Design review of a minibinder against a PadR family transcriptional regulator

The starting design is a 94-residue helical minibinder that lays its third and fourth helices against a PadR family transcriptional regulator from a Gemmatimonadota bacterium. All structures and binding effects described here are computed, and none has been measured.

Target sequence: MPRPSDPRTPPLRPPVFHILLALAGQDLHGLGIADEVEKASGGALELGPATLYRSLAELSDHGLVTVLPKGPPGADPRRKYYRITEPGRELVTTEATRLAGVLEVARARSVLPRGT

Starting binder sequence: MSEETKALRKMALDIKKFLHEDPIDASKPEERKKWADEKFKVYENDPEHADLFAELIFMVLSIMEKHGGKVSKEEVDRIADDMIAEVEEEDARQ

Predicted structure:
């Protein structure tokens, strides 16, 4: 049986976490989000169009992101730009805090080198 | 297979077909715009999917631009087939 598809259930699926993290820094269109996710993950996560769009639709349906009524000056009017909502910002903050706690355990157990 | 997955798969197949039938130089902004405008019409009477199709078109054109704008038939197939495989893989996990 598949688990519920609610994107808010911790631990957040990697596309959910990384999309919200990318949008926490700036409003972006789909390709811009994919580029930021790839950069932030050190190349570990490359979101293809299908995964990206499904994730954005799911996040929008749950009120975690919103589509802006218009893009920045000069943008093609058919390009959709996304913005993180306050609930989305709260969610990614909560998850980042959880992960920071995991990293503290890793440091205490000498899994992470000192000074990381 | 969900209705969303079937739609995404069909769109990827449509994009693959369109790129073979009407090749473009994606590095040229006017060619991108003209091609995209024409292909958007394919889904203009399907409001449920028109926005998704537009996003896929923009993403594919951006991928082609990163590959130098003109992509071989083999590269078109790879881009489209990767997208189709992604759709099917995501459906299996969801």
């Amino acid at each position: 049986m598949p688990r519920p598809s609610d994107p808010r259930t911790p631990p957040l699926r990697p596309p959910v976490f990384h999309i919200l993290l990318a949008l926490a820094g700036q409003d972006l269109h789909g390709l811009g989000i994919a580029d930021e996710v790839e950069k932030a993950s050190g190349g570990a996560l490359e979101l293809g169009p299908a995964t990206l769009y499904r994730s954005l639709a799911e996040l929008s349906d749950h009120g975690l992101v919103t589509v802006l009524p218009k893009g920045p000056p000069g943008a093609d009017p058919r390009r959709k730009y996304y913005r993180i909502t306050e609930p989305g910002r709260e969610l990614v903050t909560t998850e980042a805090t959880r992960l920071a706690g995991v990293l503290e355990v890793a440091r205490a157990r000498s899994v992470l080198p000192r000074g990381t | 297979m969900s209705e969303e997955t079937k739609a995404l798969r069909k769109m990827a197949l449509d994009i693959k077909k369109f790129l073979h039938e009407d090749p473009i130089d994606a590095s040229k902004p006017e060619e991108r715009k003209k091609w995209a405008d024409e292909k958007f019409k394919v889904y203009e009477n399907d409001p449920e999917h028109a926005d998704l199709f537009a996003e896929l078109i923009f993403m594919v054109l951006s991928i082609m631009e990163k590959h130098g704008g003109k992509v071989s038939k083999e590269e078109v197939d790879r881009i489209a087939d990767d997208m189709i495989a992604e759709v099917e893989e995501e459906d299996a996990r969801q």

The binder's third helix runs past the target's G30, L31, P49 and Y53 and meets a basic loop carrying R78, R79 and K80. Its fourth helix covers the target's G48 to T51, while its first helix reaches the target's R54 and its second reaches R78. Each mutant is compared with the parent sequence, meaning the best design up to that point.

Mutant 1. E55K replaces a binder glutamate that rests against the target's Y53 and K80 and hydrogen bonds to the K80 backbone. The prediction is that binding is sharply down. The mutant cannot be placed reliably on the target, probably because a positive charge is repelled so close to the basic loop. E55 stays.

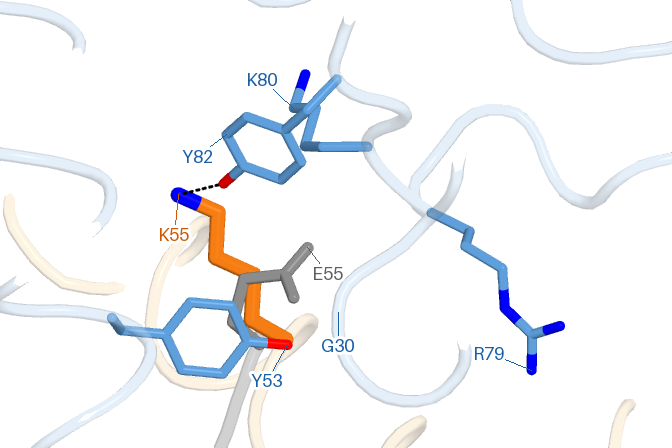
E55K near the target's G30, Y53, R79, K80 and Y82, with the old side chain in gray, the new one in orange and target residues in blue. Here and below, any dashes link polar atoms that lie close in one sampled model; the text goes by what most predictions agree on, which may be fewer bonds.

Mutant 2. A54L enlarges a binder alanine in the third helix that has no consistent contact with the target. The binder bearing it is predicted to engage the target more tightly than the parent sequence does. The leucine lies against the target's R78, while binder F58 loses touch with D76 and R78. A larger nonpolar group plausibly covers more of the arginine's aliphatic stem. A54L is carried forward.

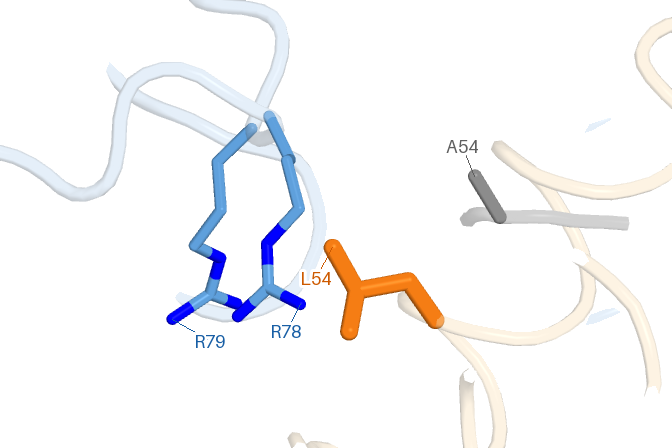
A54L beside the target's R78 and R79.

Mutant 3. D51S removes a binder aspartate that leans on the target's K80 and forms a salt bridge with it. The mutation is expected to raise affinity. Serine keeps the contact with K80 and hydrogen bonds to the target backbone at R78 and K80. Holding the loop by its main chain may be worth more than pairing with a mobile lysine tip. D51S joins the parent sequence.

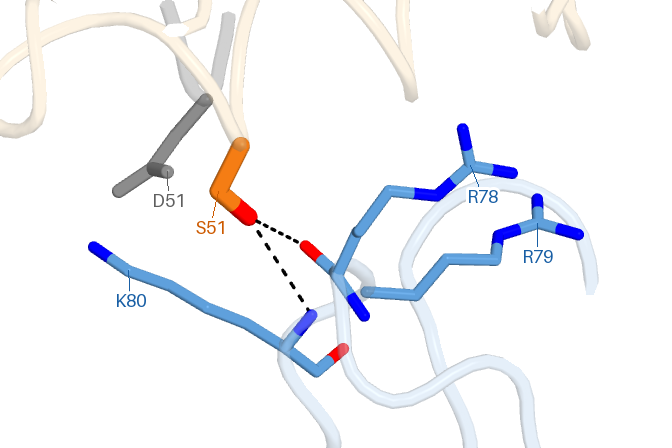
D51S with the target's R78, R79 and K80.

Mutant 4. E90A trims a fourth-helix glutamate that touches the target's A50 and T51, hydrogen bonds to T51, and has a backbone hydrogen bond with R54. Of the parent sequence and this mutant, the better predicted binder is the mutant. Only the backbone bond survives at this position. Binder M59 also loses contact with the target's L52, and binder E86 loses its bond to the G48 backbone. These losses do not explain the gain, but E90A is kept.

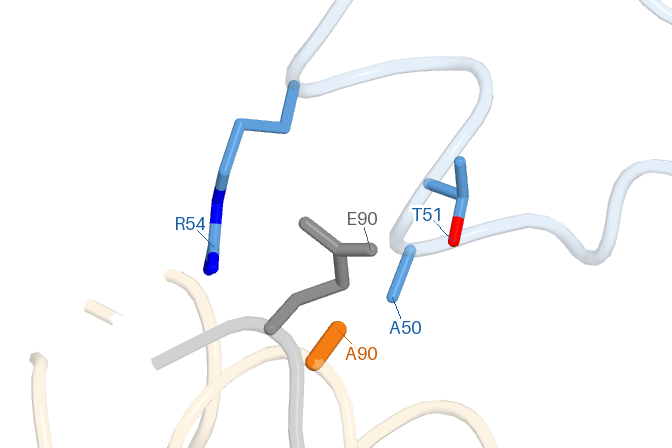
E90A next to the target's A50, T51 and R54.

Mutant 5. A12L/I63K changes binder residues in the first and third helices, neither of which has a lasting target contact. Next to the parent sequence, the mutant is modelled to bind better. L12 grazes the target's P49, and K63 forms a salt bridge with the target's E46. Binder L8 also settles against P49, and binder M59 regains the target's L52. Tighter packing and the new charge pair could each help, so neither mutation can take the credit alone. Both are carried forward.

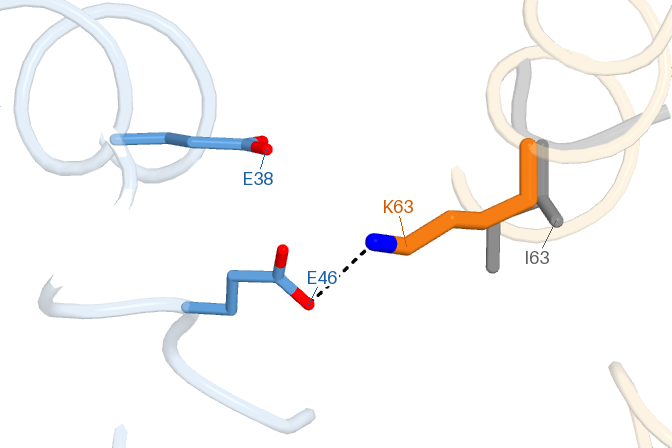
I63K with the target's E38 and E46.

Mutant 6. Q94R alters the binder's last residue, which only brushes the target's R54. The computed call is that binding is flat. The new arginine lies against R54, bringing like charges together. Added contact and repulsion may cancel, or the chain end may be too loose to matter. Q94 stays.

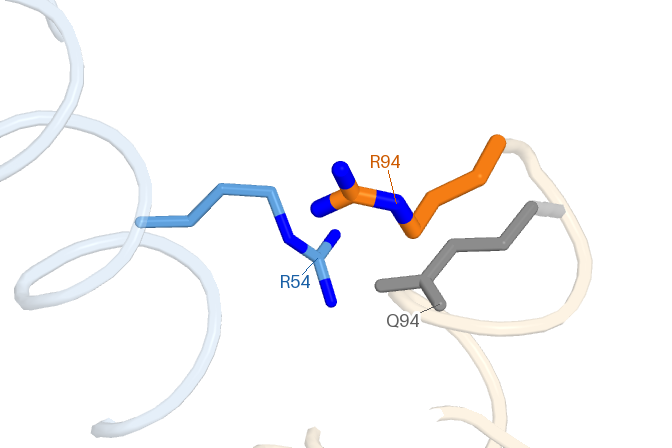
Q94R beside the target's R54.

Mutant 7. A90E restores glutamate where the binder's alanine lightly touches the target's A50 and R54. This binder is predicted to engage the target about as tightly as the parent sequence does. E90 now rests on both residues and forms a salt bridge with R54, a different arrangement from its earlier bond to T51. The advantage of alanine in mutant 4 therefore seems to depend on the surrounding sequence. A90 is retained.

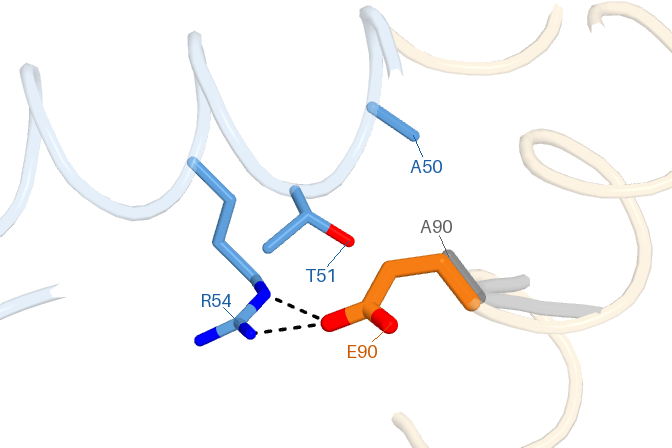
A90E with the target's A50, T51 and R54.

Mutant 8. E55F/E86T replaces two binder glutamates. In the current parent sequence, E55 nestles against the target's H29, G30 and Y53, hydrogen bonds to H29 and the L31 backbone, and pairs with R79. E86 covers the target's G48 and A50 and hydrogen bonds to the A50 and T51 backbone and the T51 side chain. Together the mutations are expected to lower affinity greatly. F55 makes only packing contacts, with the target's G30, P49 and L52, and T86 just reaches G48 and P49. Losing both polar networks is the likely cause, though their shares cannot be separated. Both glutamates stay.

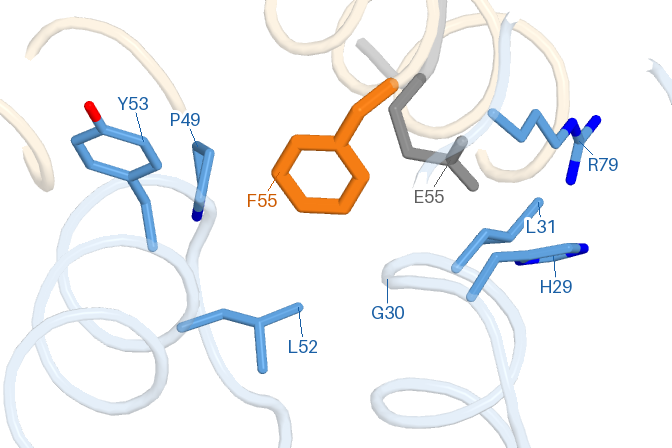
E55F among the target's H29, G30, L31, P49, L52, Y53 and R79.

Mutant 9. K63I reverts the binder lysine that pairs with the target's E46. Between the parent sequence and the mutant, neither is clearly the better predicted binder. Isoleucine makes no stable contact, which suggests that the salt bridge adds little by itself, as is common for charge pairs near solvent. K63 remains.

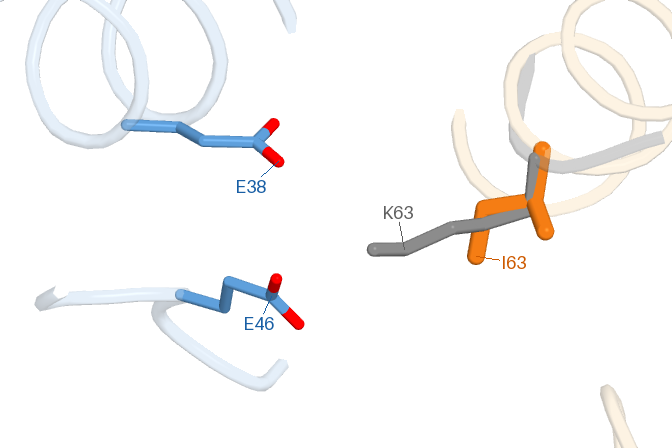
K63I near the target's E38 and E46.

Mutant 10. L12A reverts the binder leucine that skims the target's P49. Compared with the parent sequence, the mutant is modelled to bind about equally well. Alanine falls short of the target, and binder M59 loses contact with the target's L52. Either half of mutant 5 can thus be undone alone at little cost, so perhaps either is enough. L12 remains.

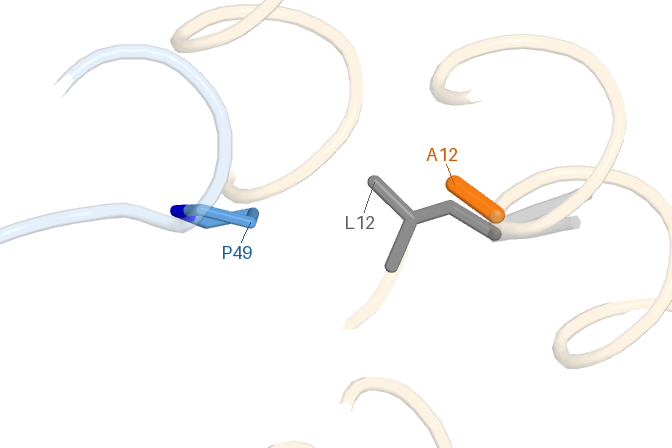
L12A near the target's P49.

Mutant 11. E55P changes only the binder glutamate that bonds to the target's H29, L31 backbone and R79. The prediction is that binding is far down. Proline touches just the target's Y53, and binder S51 loses its bonds to the basic loop's backbone. Proline cannot supply the glutamate's polar bonds and may also distort the third helix, so the loss need not come from side-chain contacts alone. E55 stays.

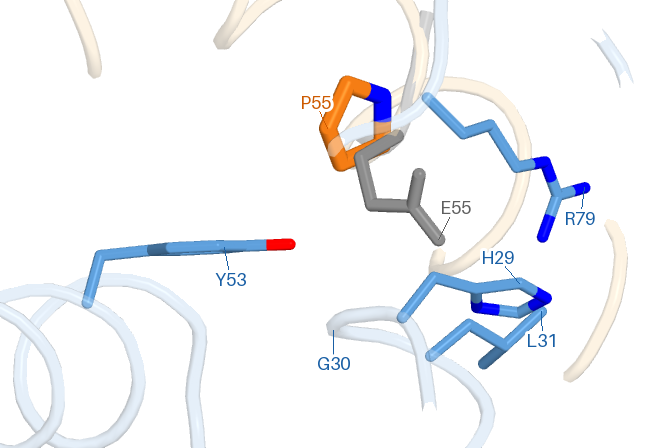
E55P with the target's H29, G30, L31, Y53 and R79.

Mutant 12. K63D reverses the charge of the binder residue paired with the target's E46. The binder bearing it is predicted to hold the target about as tightly as the parent sequence does. Aspartate finds no regular partner. Lysine, isoleucine and aspartate all fare alike here, implying a tolerant position at the rim of the interface. K63 is retained.

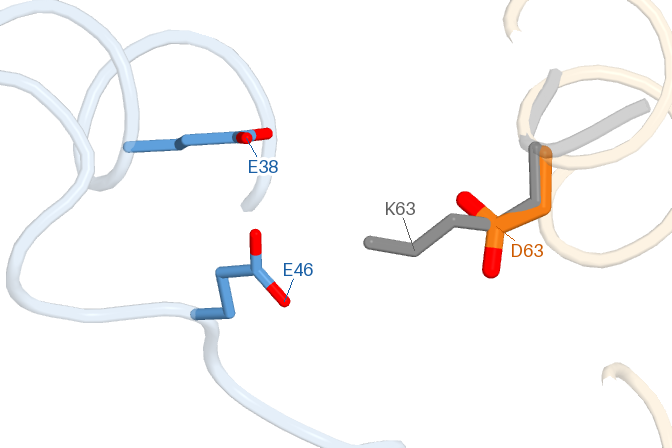
K63D near the target's E38 and E46.

Mutant 13. L8V shortens a first-helix leucine that sits against the target's P49 and A50. The mutation is expected to lower affinity. Valine only grazes P49 and no longer reaches A50. Both side chains are nonpolar, so the likely problem is reach, although valine also suits a helix less well. L8 stays.

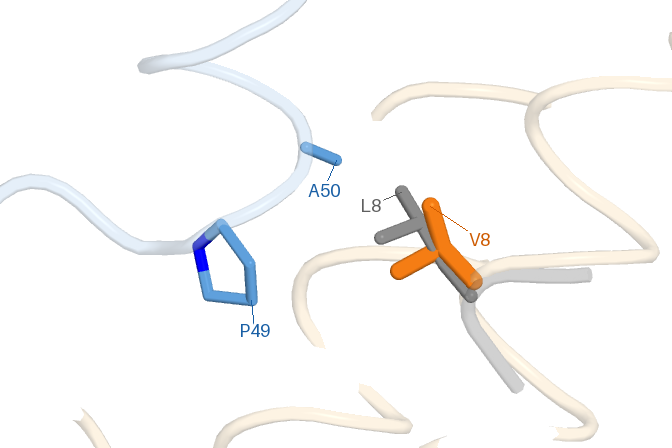
L8V beside the target's P49 and A50.

Mutant 14. L54A/A90F shrinks the binder leucine lying on the target's R78 and enlarges the binder alanine close to the target's A50 and R54. Of the two designs, the better predicted binder is the parent sequence. A54 still touches R78, and F90 spreads over the target's A50, T51 and R54. Elsewhere, the binder loses the L8 contact with P49, the S51 bond to the K80 backbone and the E55 bond to H29. Reduced cover of R78 would agree with mutant 2, but the phenylalanine may also shift the binder. Neither mutation is kept.

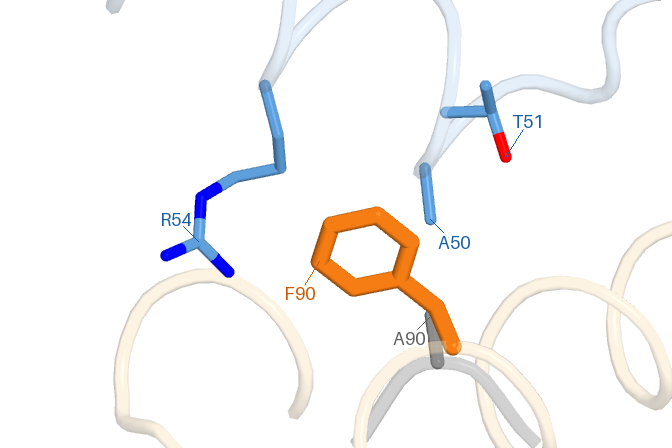
A90F with the target's A50, T51 and R54.

Mutant 15. F58W enlarges the binder aromatic residue that rests on the target's R79. Next to the parent sequence, the mutant is modelled to bind about as well. Tryptophan lies on the same arginine and finds no new partner, so the extra ring surface apparently goes unused. F58 stays.

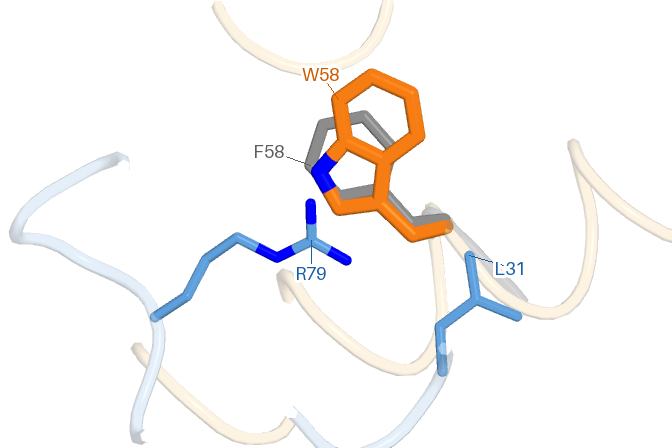
F58W with the target's L31 and R79.

Mutant 16. E55Q/F58D changes the binder glutamate bonded to the target's H29, L31 backbone and R79, along with the phenylalanine that also meets R79. The computed call is that binding is flat. Q55 retains only its contact with the target's G30, while D58 touches L31 and takes over the salt bridge to R79. Binder S51 loses its bonds to the loop backbone. Moving the acid one helical turn may compensate for neutralizing position 55, though neither mutation is tested alone. The parent sequence is unchanged.

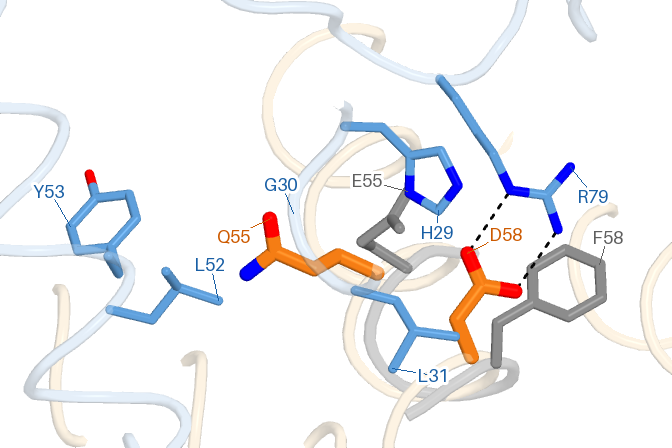
E55Q/F58D among the target's H29, G30, L31, L52, Y53 and R79.

The best design overall is mutant 5, which carries A12L/D51S/A54L/I63K/E90A. It is predicted to bind far better than the starting design, and its interface is modelled with confidence.

Final binder sequence: MSEETKALRKMLLDIKKFLHEDPIDASKPEERKKWADEKFKVYENDPEHASLFLELIFMVLSKMEKHGGKVSKEEVDRIADDMIAEVEEADARQ

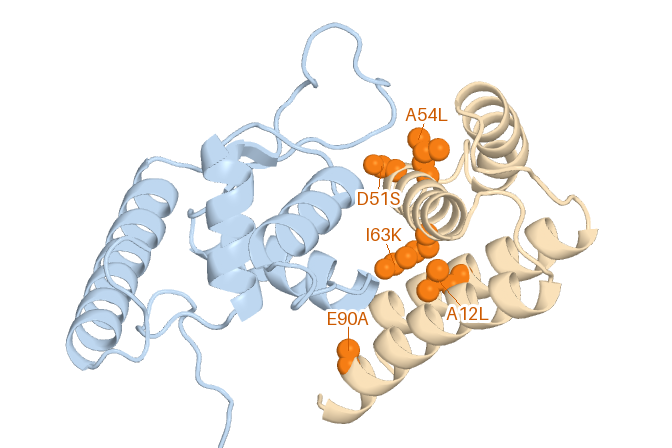
The whole final complex, with the target in pale blue, the binder in pale orange and the side chains that differ from the start as orange spheres.

The predictions favor a binder that grips the target's basic loop while covering the patch around P49. At the loop, they favor serine at binder position 51 for backbone hydrogen bonds, leucine at 54 against the target's R78, and an acid facing R79. Glutamate at 55 supplies that charge and also bonds to the target's H29 and L31 backbone, although glutamine at 55 with aspartate at 58 is a comparable alternative.

Around the target's P49 and A50, they favor leucine at binder position 8, alongside the untested nonpolar contacts of binder L56, M59, M83 and V87. Binder E86 is worth preserving for its bonds to the target's A50 and T51, though it is only ever changed together with E55. Binder positions 12, 63 and 94 tolerate the single mutations tried, 58 accepts either aromatic tested, and 90 takes alanine or glutamate in the final background.

The predictions argue against lysine or proline at binder position 55, valine at 8, and the combinations E55F/E86T and L54A/A90F. They give little reward for extra bulk or salt bridges at the edge of the interface.